# Shaping a minibinder for a mycobacterial SseB domain

The binder covers a surface of aromatic and aliphatic side chains, glycines and exposed backbone, with a few charged residues among them. This surface belongs to an SseB protein N-terminal domain-containing protein from Mycobacteriaceae.

Target sequence: MRKRYVFAGGTVFPFDVERSAFFGGFGDGSALLESLRATNLVMPLDVEGSVFTWVWRGLPWLVAFTTVERCATFAEAAGRDLEAIEVCTVRGAAVIEGMDRAPEPTGLVVDPASTDVMVFPPARAITPHCYIDEETGEAVRTWAA

Starting binder, 63 residues: MPKIFQYKSADGKNKIIIEYEDGSYEVYEINEKGELKEVEIDLLEFRLVKSFDFWGLKWKKIV

Predicted complex (target, then binder):
């Protein structure tokens, strides 16, 4: 039996633990987000040195990986030259902040092309200043222009 | 208890996902007569639907 750490108002469990709990039907959104913020993510870069963005289902998505191996697997499946791909390592908190400051609501997909793939849509609870309104379906951006 | 997700897929079809307690799932398309036809979706689409539901982004939005 895997021990469950007692949540004491500041304890952050590893992301892989919180992700597995979510898949098992007993995840907690706040704990999941805190674990994501605390983890290091590998992100592929385009030729201009910007993080790769994927347009999918009408929204922009960032793609990130918990390991370099998962990034390489995804890149290979996408037909990319693995030796030419540059990556950066970014704290999840910085990724979420970037989504919150993006010019339009932006989602995050972690570990695509794996059985652990997880989707973080631009919900208000995740990116409170740049999100899709759950009632209207419209983009909301509250930062000053 | 099985979880049921109803959504409109990117191709405009109405679909139902039935997720069982062991993590397996079945997917059906619903035609205009209300008839069900079993179809397949990839894991990313399944995880998208689950995550939208969890975070409160129901299929009222354009996806």
């Amino acid at each position: 039996m895997r021990k469950r750490y007692v949540f004491a108002g500041g304890t952050v469990f590893p992301f892989d633990v919180e992700r597995s709990a979510f898949f098992g039907g007993f995840g907690d959104g706040s704990a999941l987000l805190e674990s994501l913020r605390a983890t290091n993510l590998v992100m592929p870069l385009d030729v201009e040195g910007s993080v790769f963005t994927w347009v999918w289902r009408g929204l922009p998505w960032l793609v990130a990986f918990t390991t370099v191996e998962r990034c390489a697997t995804f890149a290979e499946a996408a037909g990319r030259d693995l030796e030419a791909i540059e990556v950066c390592t970014v704290r999840g908190a910085a990724v979420i902040e970037g989504m919150d400051r993006a010019p339009e609501p932006t989602g995050l997909v972690v570990d695509p092309a794996s059985t652990d793939v997880m989707v973080f849509p631009p919900a208000r609870a995740i990116t409170p200043h740049c999100y899709i309104d759950e009632e209207t379906g419209e983009a909301v951006r509250t930062w000053a222009a | 208890m099985p979880k049921i997700f109803q959504y409109k897929s990117a191709d405009g079809k109405n679909k139902i996902i039935i997720e069982y307690e062991d993590g397996s799932y079945e997917v059906y398309e619903i035609n205009e007569k209300g008839e069900l036809k079993e179809v397949e979706i990839d894991l990313l689409e399944f995880r998208l639907v689950k995550s939208f539901d969890f975070w409160g982004l129901k299929w009222k939005k354009i996806v």

Every structure and outcome here reflects how a prediction model sees the interface, and none comes from an experiment.

At the start, the binder's helix lies against target residues including Phe22, Phe23, Trp56, Trp61, Val117, Val119 and Pro121. Mutations always refer to the binder, and each design is built from the best design so far and compared with it.

## 1. E45I and F54K

On the helix, Glu45 forms a salt bridge with target Arg57, while Phe54 rests on target Phe22 and Gly29. What if one position loses a charge and the other gains one?

The design scores far below the start, with no reliable placement on the target. Either the missing bridge or lysine on a nonpolar patch could be responsible.

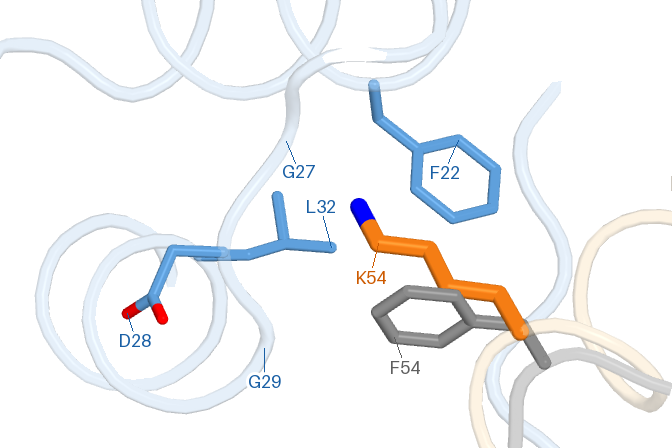
F54K, overlaid on the earlier pose near target Phe22 and Gly29, with the old side chain gray, the new one orange and target residues blue. Only one of the repeated predictions is pictured each time, with dashes for its possible hydrogen bonds; the description keeps to bonds found in a majority of the models.

## 2. S51V and F54I

Binder Ser51 hydrogen-bonds to the backbone of target Val119, one helical turn from the binder's Phe54 on target Phe22. Can branched hydrophobic residues replace both?

The pair underperforms badly in silico, and the pose becomes uncertain. Valine lacks serine's hydroxyl, and both replacements are β-branched, which may strain the helix.

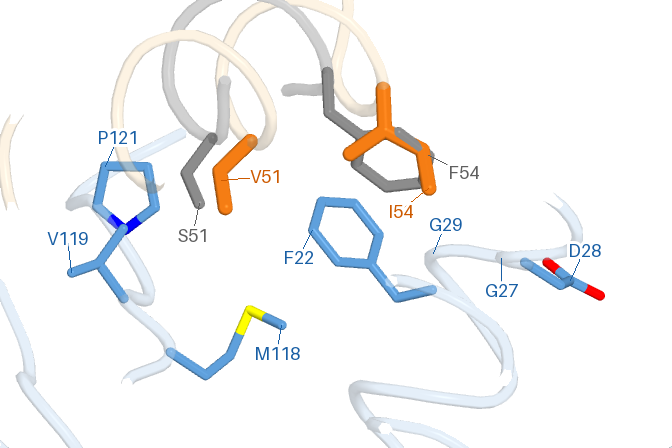
S51V and F54I beside target Phe22, Gly29 and Val119.

## 3. L44P

Leu44, early in the helix, leans on target Trp54 and Trp56. How does proline fare here?

It scores far below the start, leaving no dependable pose. Proline probably gives up leucine's reach toward the rings and may distort the helix.

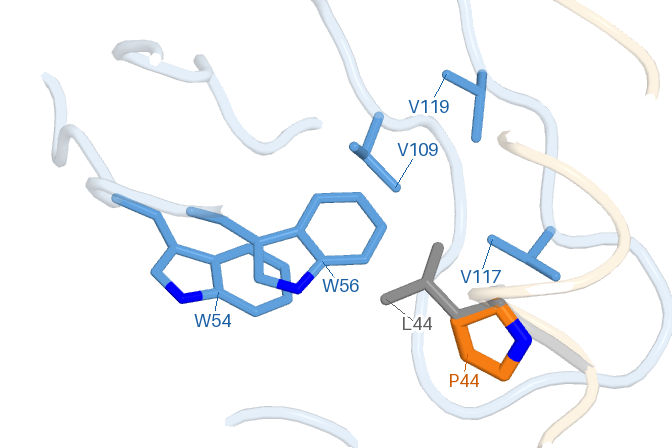
L44P, overlaid on the earlier pose near target Trp54 and Trp56.

## 4. L43M, K50R, W55K and K61N

On the helix, Leu43 touches target Thr115 and Val117, Lys50 grazes target Phe23, and Trp55 nestles among target Gly29, Leu33, Pro121, Ala123, Ala125 and Ile126. The binder's loop residue Lys61 meets target Gly137. What follows when all four change?

The design greatly underperforms and cannot be placed with confidence. Lysine in tryptophan's hydrophobic pocket is the leading suspect, though it is not tested alone.

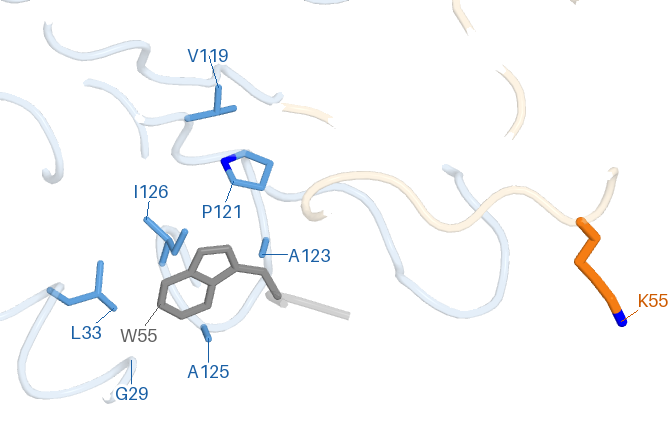
W55K, overlaid on the earlier pose among target Leu33, Pro121 and Ile126.

## 5. W55Y

Can another aromatic residue take over from binder Trp55, between target Leu33 and Pro121?

Tyrosine scores far below tryptophan, and no convincing pose emerges. The pocket seems to need the larger double ring, or to tolerate a hydroxyl poorly.

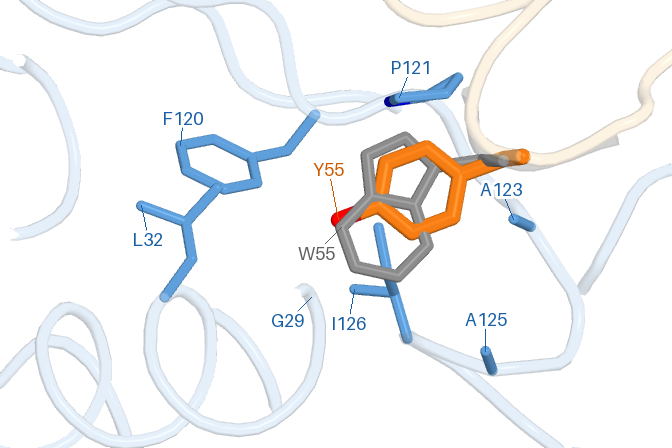
W55Y near target Gly29, Pro121 and Ile126.

## 6. A10E, L43N, R47S and I62V

In the binder's loops, Ala10 contacts target Arg57, which binder Ile62 only brushes. On the helix, Leu43 meets target Thr115 and Val117. Binder Arg47 hydrogen-bonds to the backbone of both and lies against target Phe23. Where do these four mutations take us?

This design outperforms the start in silico and becomes the best design so far. Binder Ser47 bonds to the backbone of target Val117 and Val119, and binder Val62 reaches target Leu59 and Ile132. Binder Glu10 and Asn43 keep target Arg57 and Thr115, respectively. The helix's Phe46 and Lys50 also settle on target Phe23. Perhaps the small serine lets the helix sit closer, but the credit belongs to the set.

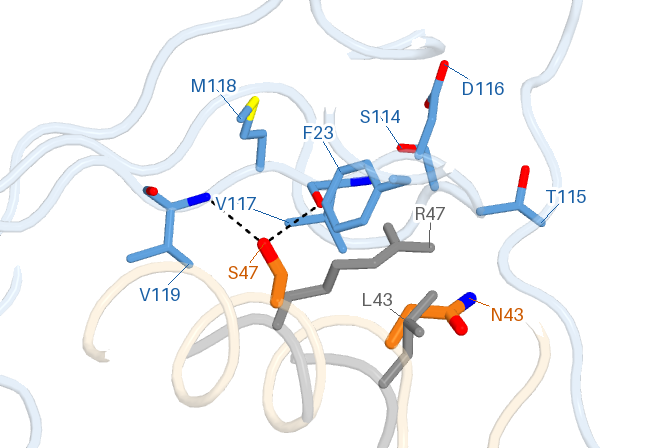
R47S and L43N beside target Phe23, Thr115, Val117 and Val119.

## 7. G23S and I41M

Gly23, in the binder's third strand, skims target Lys3, Arg4 and Phe23. In a binder loop, Ile41 makes a backbone hydrogen bond with target Lys3. What do serine and methionine bring?

Together they score below design 6. Serine only grazes target Phe23 through Gly25, and methionine makes no lasting contact. Losing the bond to target Lys3 may outweigh a new one from binder Glu10 to target Trp56.

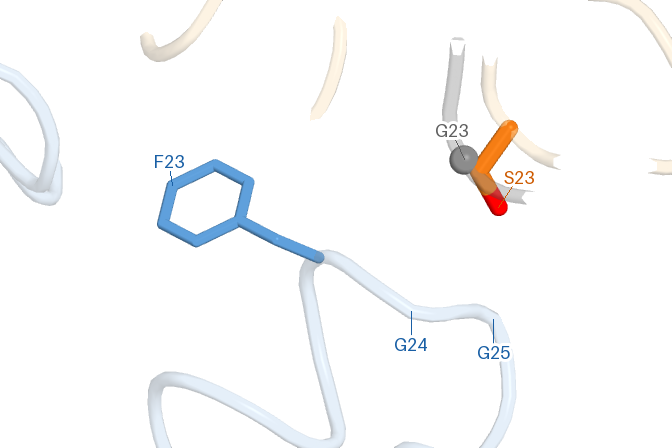
G23S beside target Phe23, Gly24 and Gly25.

## 8. Y20K, I41F, S47R and K58I

Binder Tyr20, on the second strand, touches target Arg2, and binder Ile41 bonds to target Lys3. The helix's Ser47 holds the target backbone, while the binder's loop residue Lys58 skims target Glu134 and Glu135. How does replacing all four turn out?

It scores far below design 6, without a trustworthy pose. Arginine may undo serine's close fit, but the start docks with Arg47, so the other substitutions or the changed surroundings probably matter too.

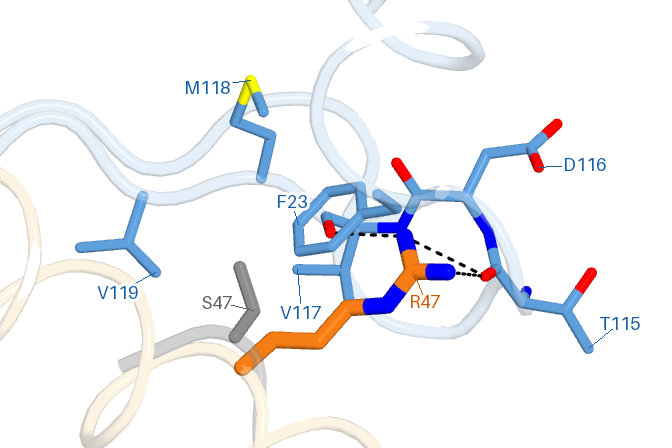
S47R near target Phe23, Val117 and Val119.

## 9. D22Q, G23K, L48W and L57W

The binder's loop residue Asp22 pairs with target Arg4, and the neighboring Gly23 hardly reaches the target. Binder Leu48 sits against target Trp56, Arg57, Trp61 and Val119. Just past the helix, Leu57 covers target Pro121, Ala123, Ile132 and Glu134. Does added bulk help?

The design underperforms in silico. Binder Lys23 gains a salt bridge to target Asp116 and binder Trp57 adds target Pro122, but the bridge to target Arg4 goes and binder Trp48 misses target Trp61. Those losses plausibly exceed the gains.

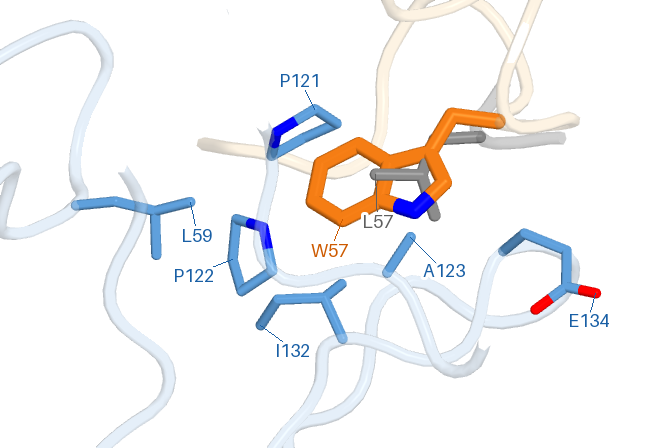
L57W among target Pro121, Pro122, Ile132 and Glu134.

## 10. S51W

Binder Ser51 sits against target Val119 and bonds to its backbone. Is there room for tryptophan?

The mutation scores far below design 6, and the binder's placement is unresolved. Together with the valine design, this suggests a tight spot suited to a small hydrogen-bonding side chain.

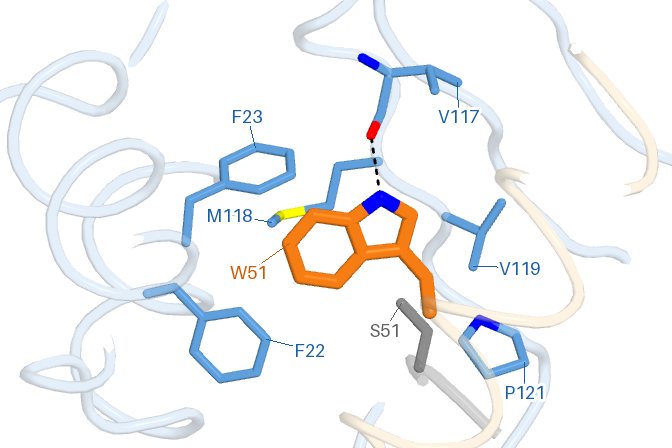
S51W near target Phe22, Val117 and Val119.

## 11. K61E and V62L

Near the binder's tail, Lys61 contacts target Thr136 and Gly137, and binder Val62 contacts target Leu59 and Ile132. What comes of reversing one charge and lengthening its neighbor?

The pair scores above design 6, and both mutations are carried forward. The tail shifts: Glu61 lies against target Arg57 and makes a backbone hydrogen bond with it, as does binder Lys8, while binder Leu62 only brushes it. Attraction to the arginine may encourage the move, although neither mutation is isolated.

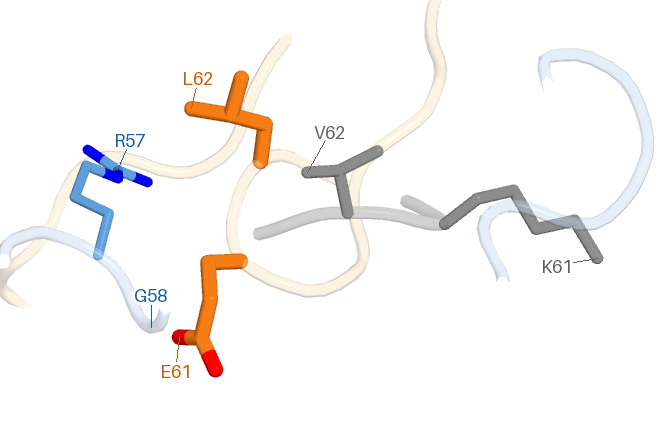
K61E and V62L near target Arg57 and Gly58, with the old binder overlaid on the new pose.

## 12. E19Q and F54L

Glu19, on the binder's second strand, grazes target Phe23, and binder Phe54 covers target Phe22, Gly27 and Gly29. Are glutamine and leucine adequate substitutes?

The design underperforms design 11 by a wide margin. Glutamine bonds to the backbone of target Phe23, but leucine misses target Gly27, and the helix loses some packing on target Val117 and Trp61. Removing the ring may unsettle the helix's position.

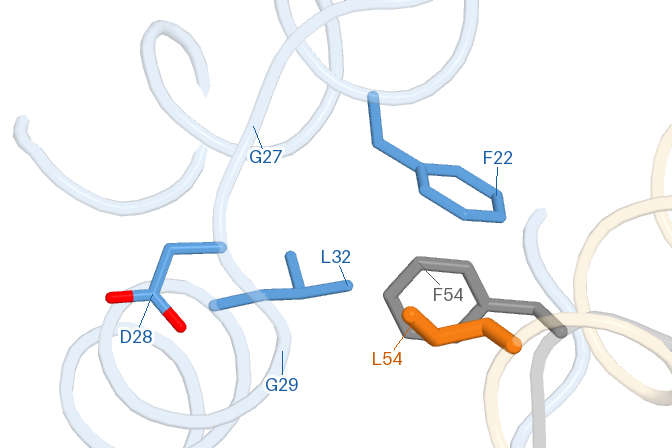
F54L beside target Phe22, Gly27 and Gly29.

## 13. E10L, L44F, L48R and G56I

Binder Glu10 touches target Arg57, the helix's Leu44 and Leu48 share target Trp56, and binder Gly56 skims target Glu134 from a loop. What is the effect of these four mutations?

They score far below the best design so far and yield no credible pose. Arginine may be buried among hydrophobic groups, or isoleucine may hinder the turn after the helix.

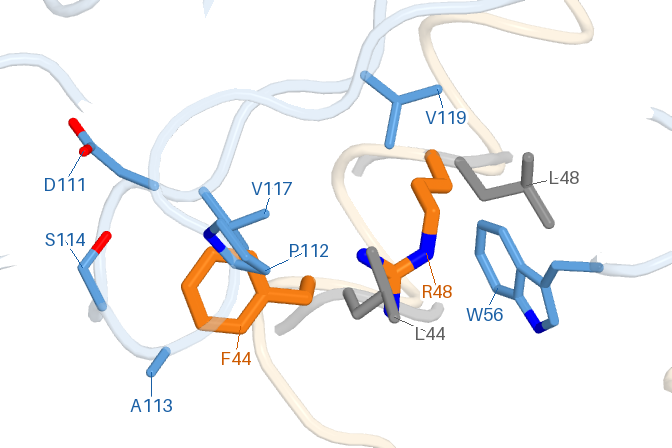
L48R and L44F, overlaid on the earlier pose near target Trp56, Val117 and Val119.

## 14. F54M

Can flexible methionine do what binder Phe54 does against target Phe22, Gly27 and Gly29?

It underperforms heavily in silico. Methionine reaches the same residues, so the contacts explain little, though binder Phe52 loses target Trp61. A flat, rigid ring may fit over the glycines better.

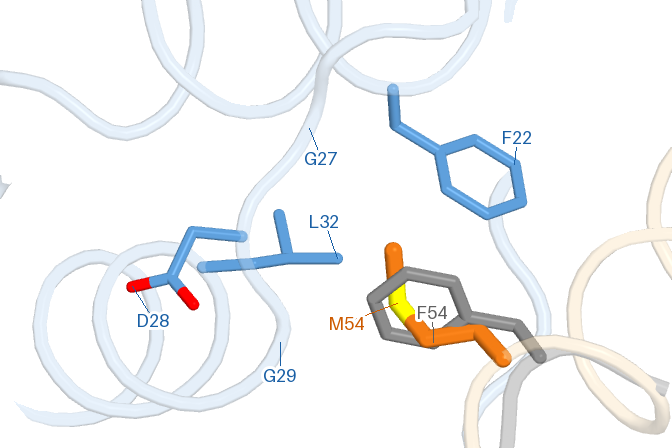
F54M beside target Phe22, Gly27 and Gly29.

## 15. N43L and L62I

The helix's Asn43 rests on target Thr115, and the tail's Leu62 hardly meets target Arg57. What if both return to their starting identities?

The result scores far below design 11. Leucine still touches target Thr115 and isoleucine finds target Leu59, but binder Lys8 loses its bond to target Arg57, and the helix loses some packing on target Phe23 and Val117. Changes at the edge seem to affect how the whole binder sits.

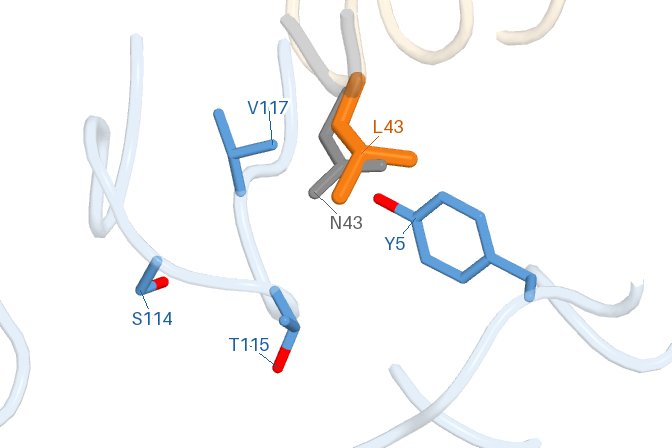
N43L near target Tyr5, Thr115 and Val117.

## 16. G23M

Binder Gly23 now makes only glancing contact with target Phe23. What does a long, nonpolar side chain do on this strand?

It outperforms glycine in silico, giving a new best design so far. Methionine spreads over target Phe23, Gly24 and Gly25. Nearby, binder Tyr20 regains target Arg2, and binder Asp22 regains its salt bridge and backbone hydrogen bond with target Arg4. Filling the gap probably steadies this edge of the sheet.

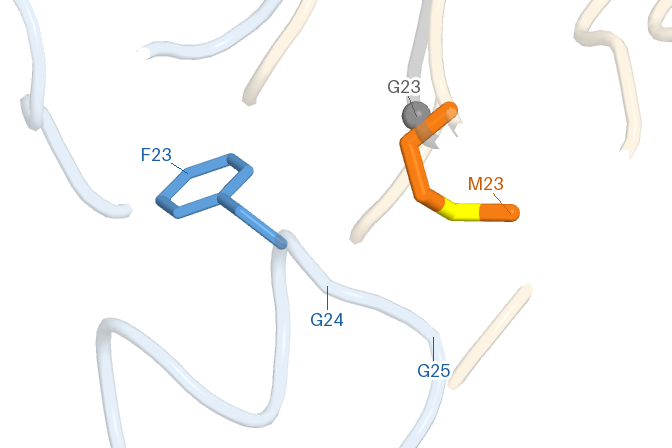
G23M beside target Phe23, Gly24 and Gly25.

## 17. M23F

Binder Met23 spans target Phe23 through Gly25. Would a ring suit that surface?

Phenylalanine scores below methionine. It keeps the glycines but misses target Phe23, and the regained contacts with target Arg2 and Arg4 disappear. Methionine's flexibility may let it follow the surface more closely.

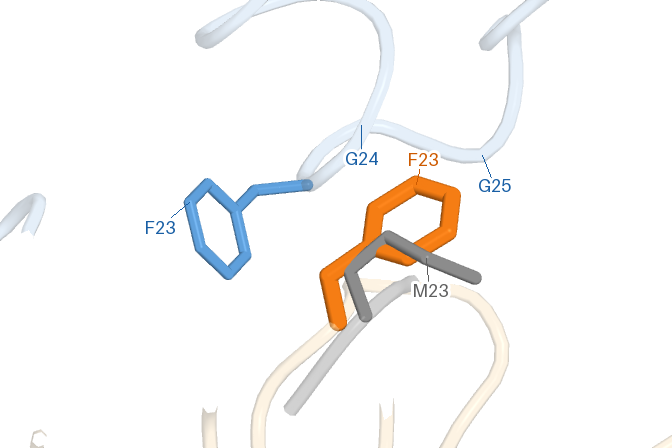
M23F beside target Phe23, Gly24 and Gly25.

## What this target wants

Design 16 is the best overall, scoring far above the start with a confidently predicted interface. It carries A10E, G23M, L43N, R47S, K61E and I62L.

Final binder: MPKIFQYKSEDGKNKIIIEYEDMSYEVYEINEKGELKEVEIDNLEFSLVKSFDFWGLKWKELV

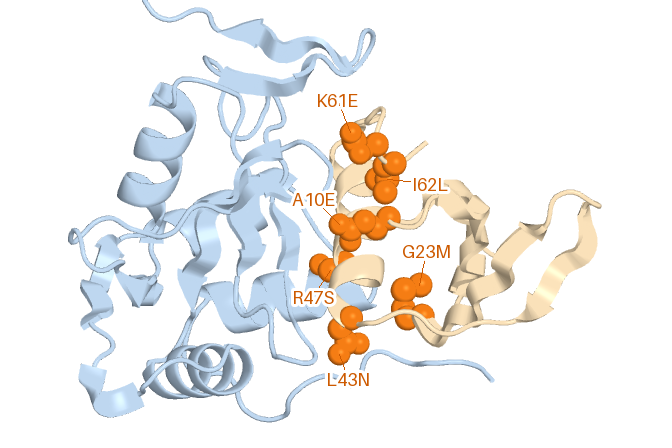
The final complex, with the target pale blue, the binder pale orange and side chains that differ from the start as orange spheres.

The predictions favor a binder helix with Trp55 in the hydrophobic pocket around target Pro121, and with Phe54 over target Phe22 and the nearby glycines. They favor small hydroxyl groups at binder positions 47 and 51 to meet the target backbone, and leucines at 44 and 48 against target Trp56.

Around that core, the preferred binder has a flexible, nonpolar Met23, an Asp22 paired with target Arg4, and a Glu61 beside target Arg57. The evidence is most direct at binder positions 23, 44, 51, 54 and 55, where mutations are tested alone.

For better predicted binding, avoid proline in the helix, bulk at position 51, positive charges on the helix's hydrophobic face, and even mild-looking replacements for the binder's Phe54 and Trp55.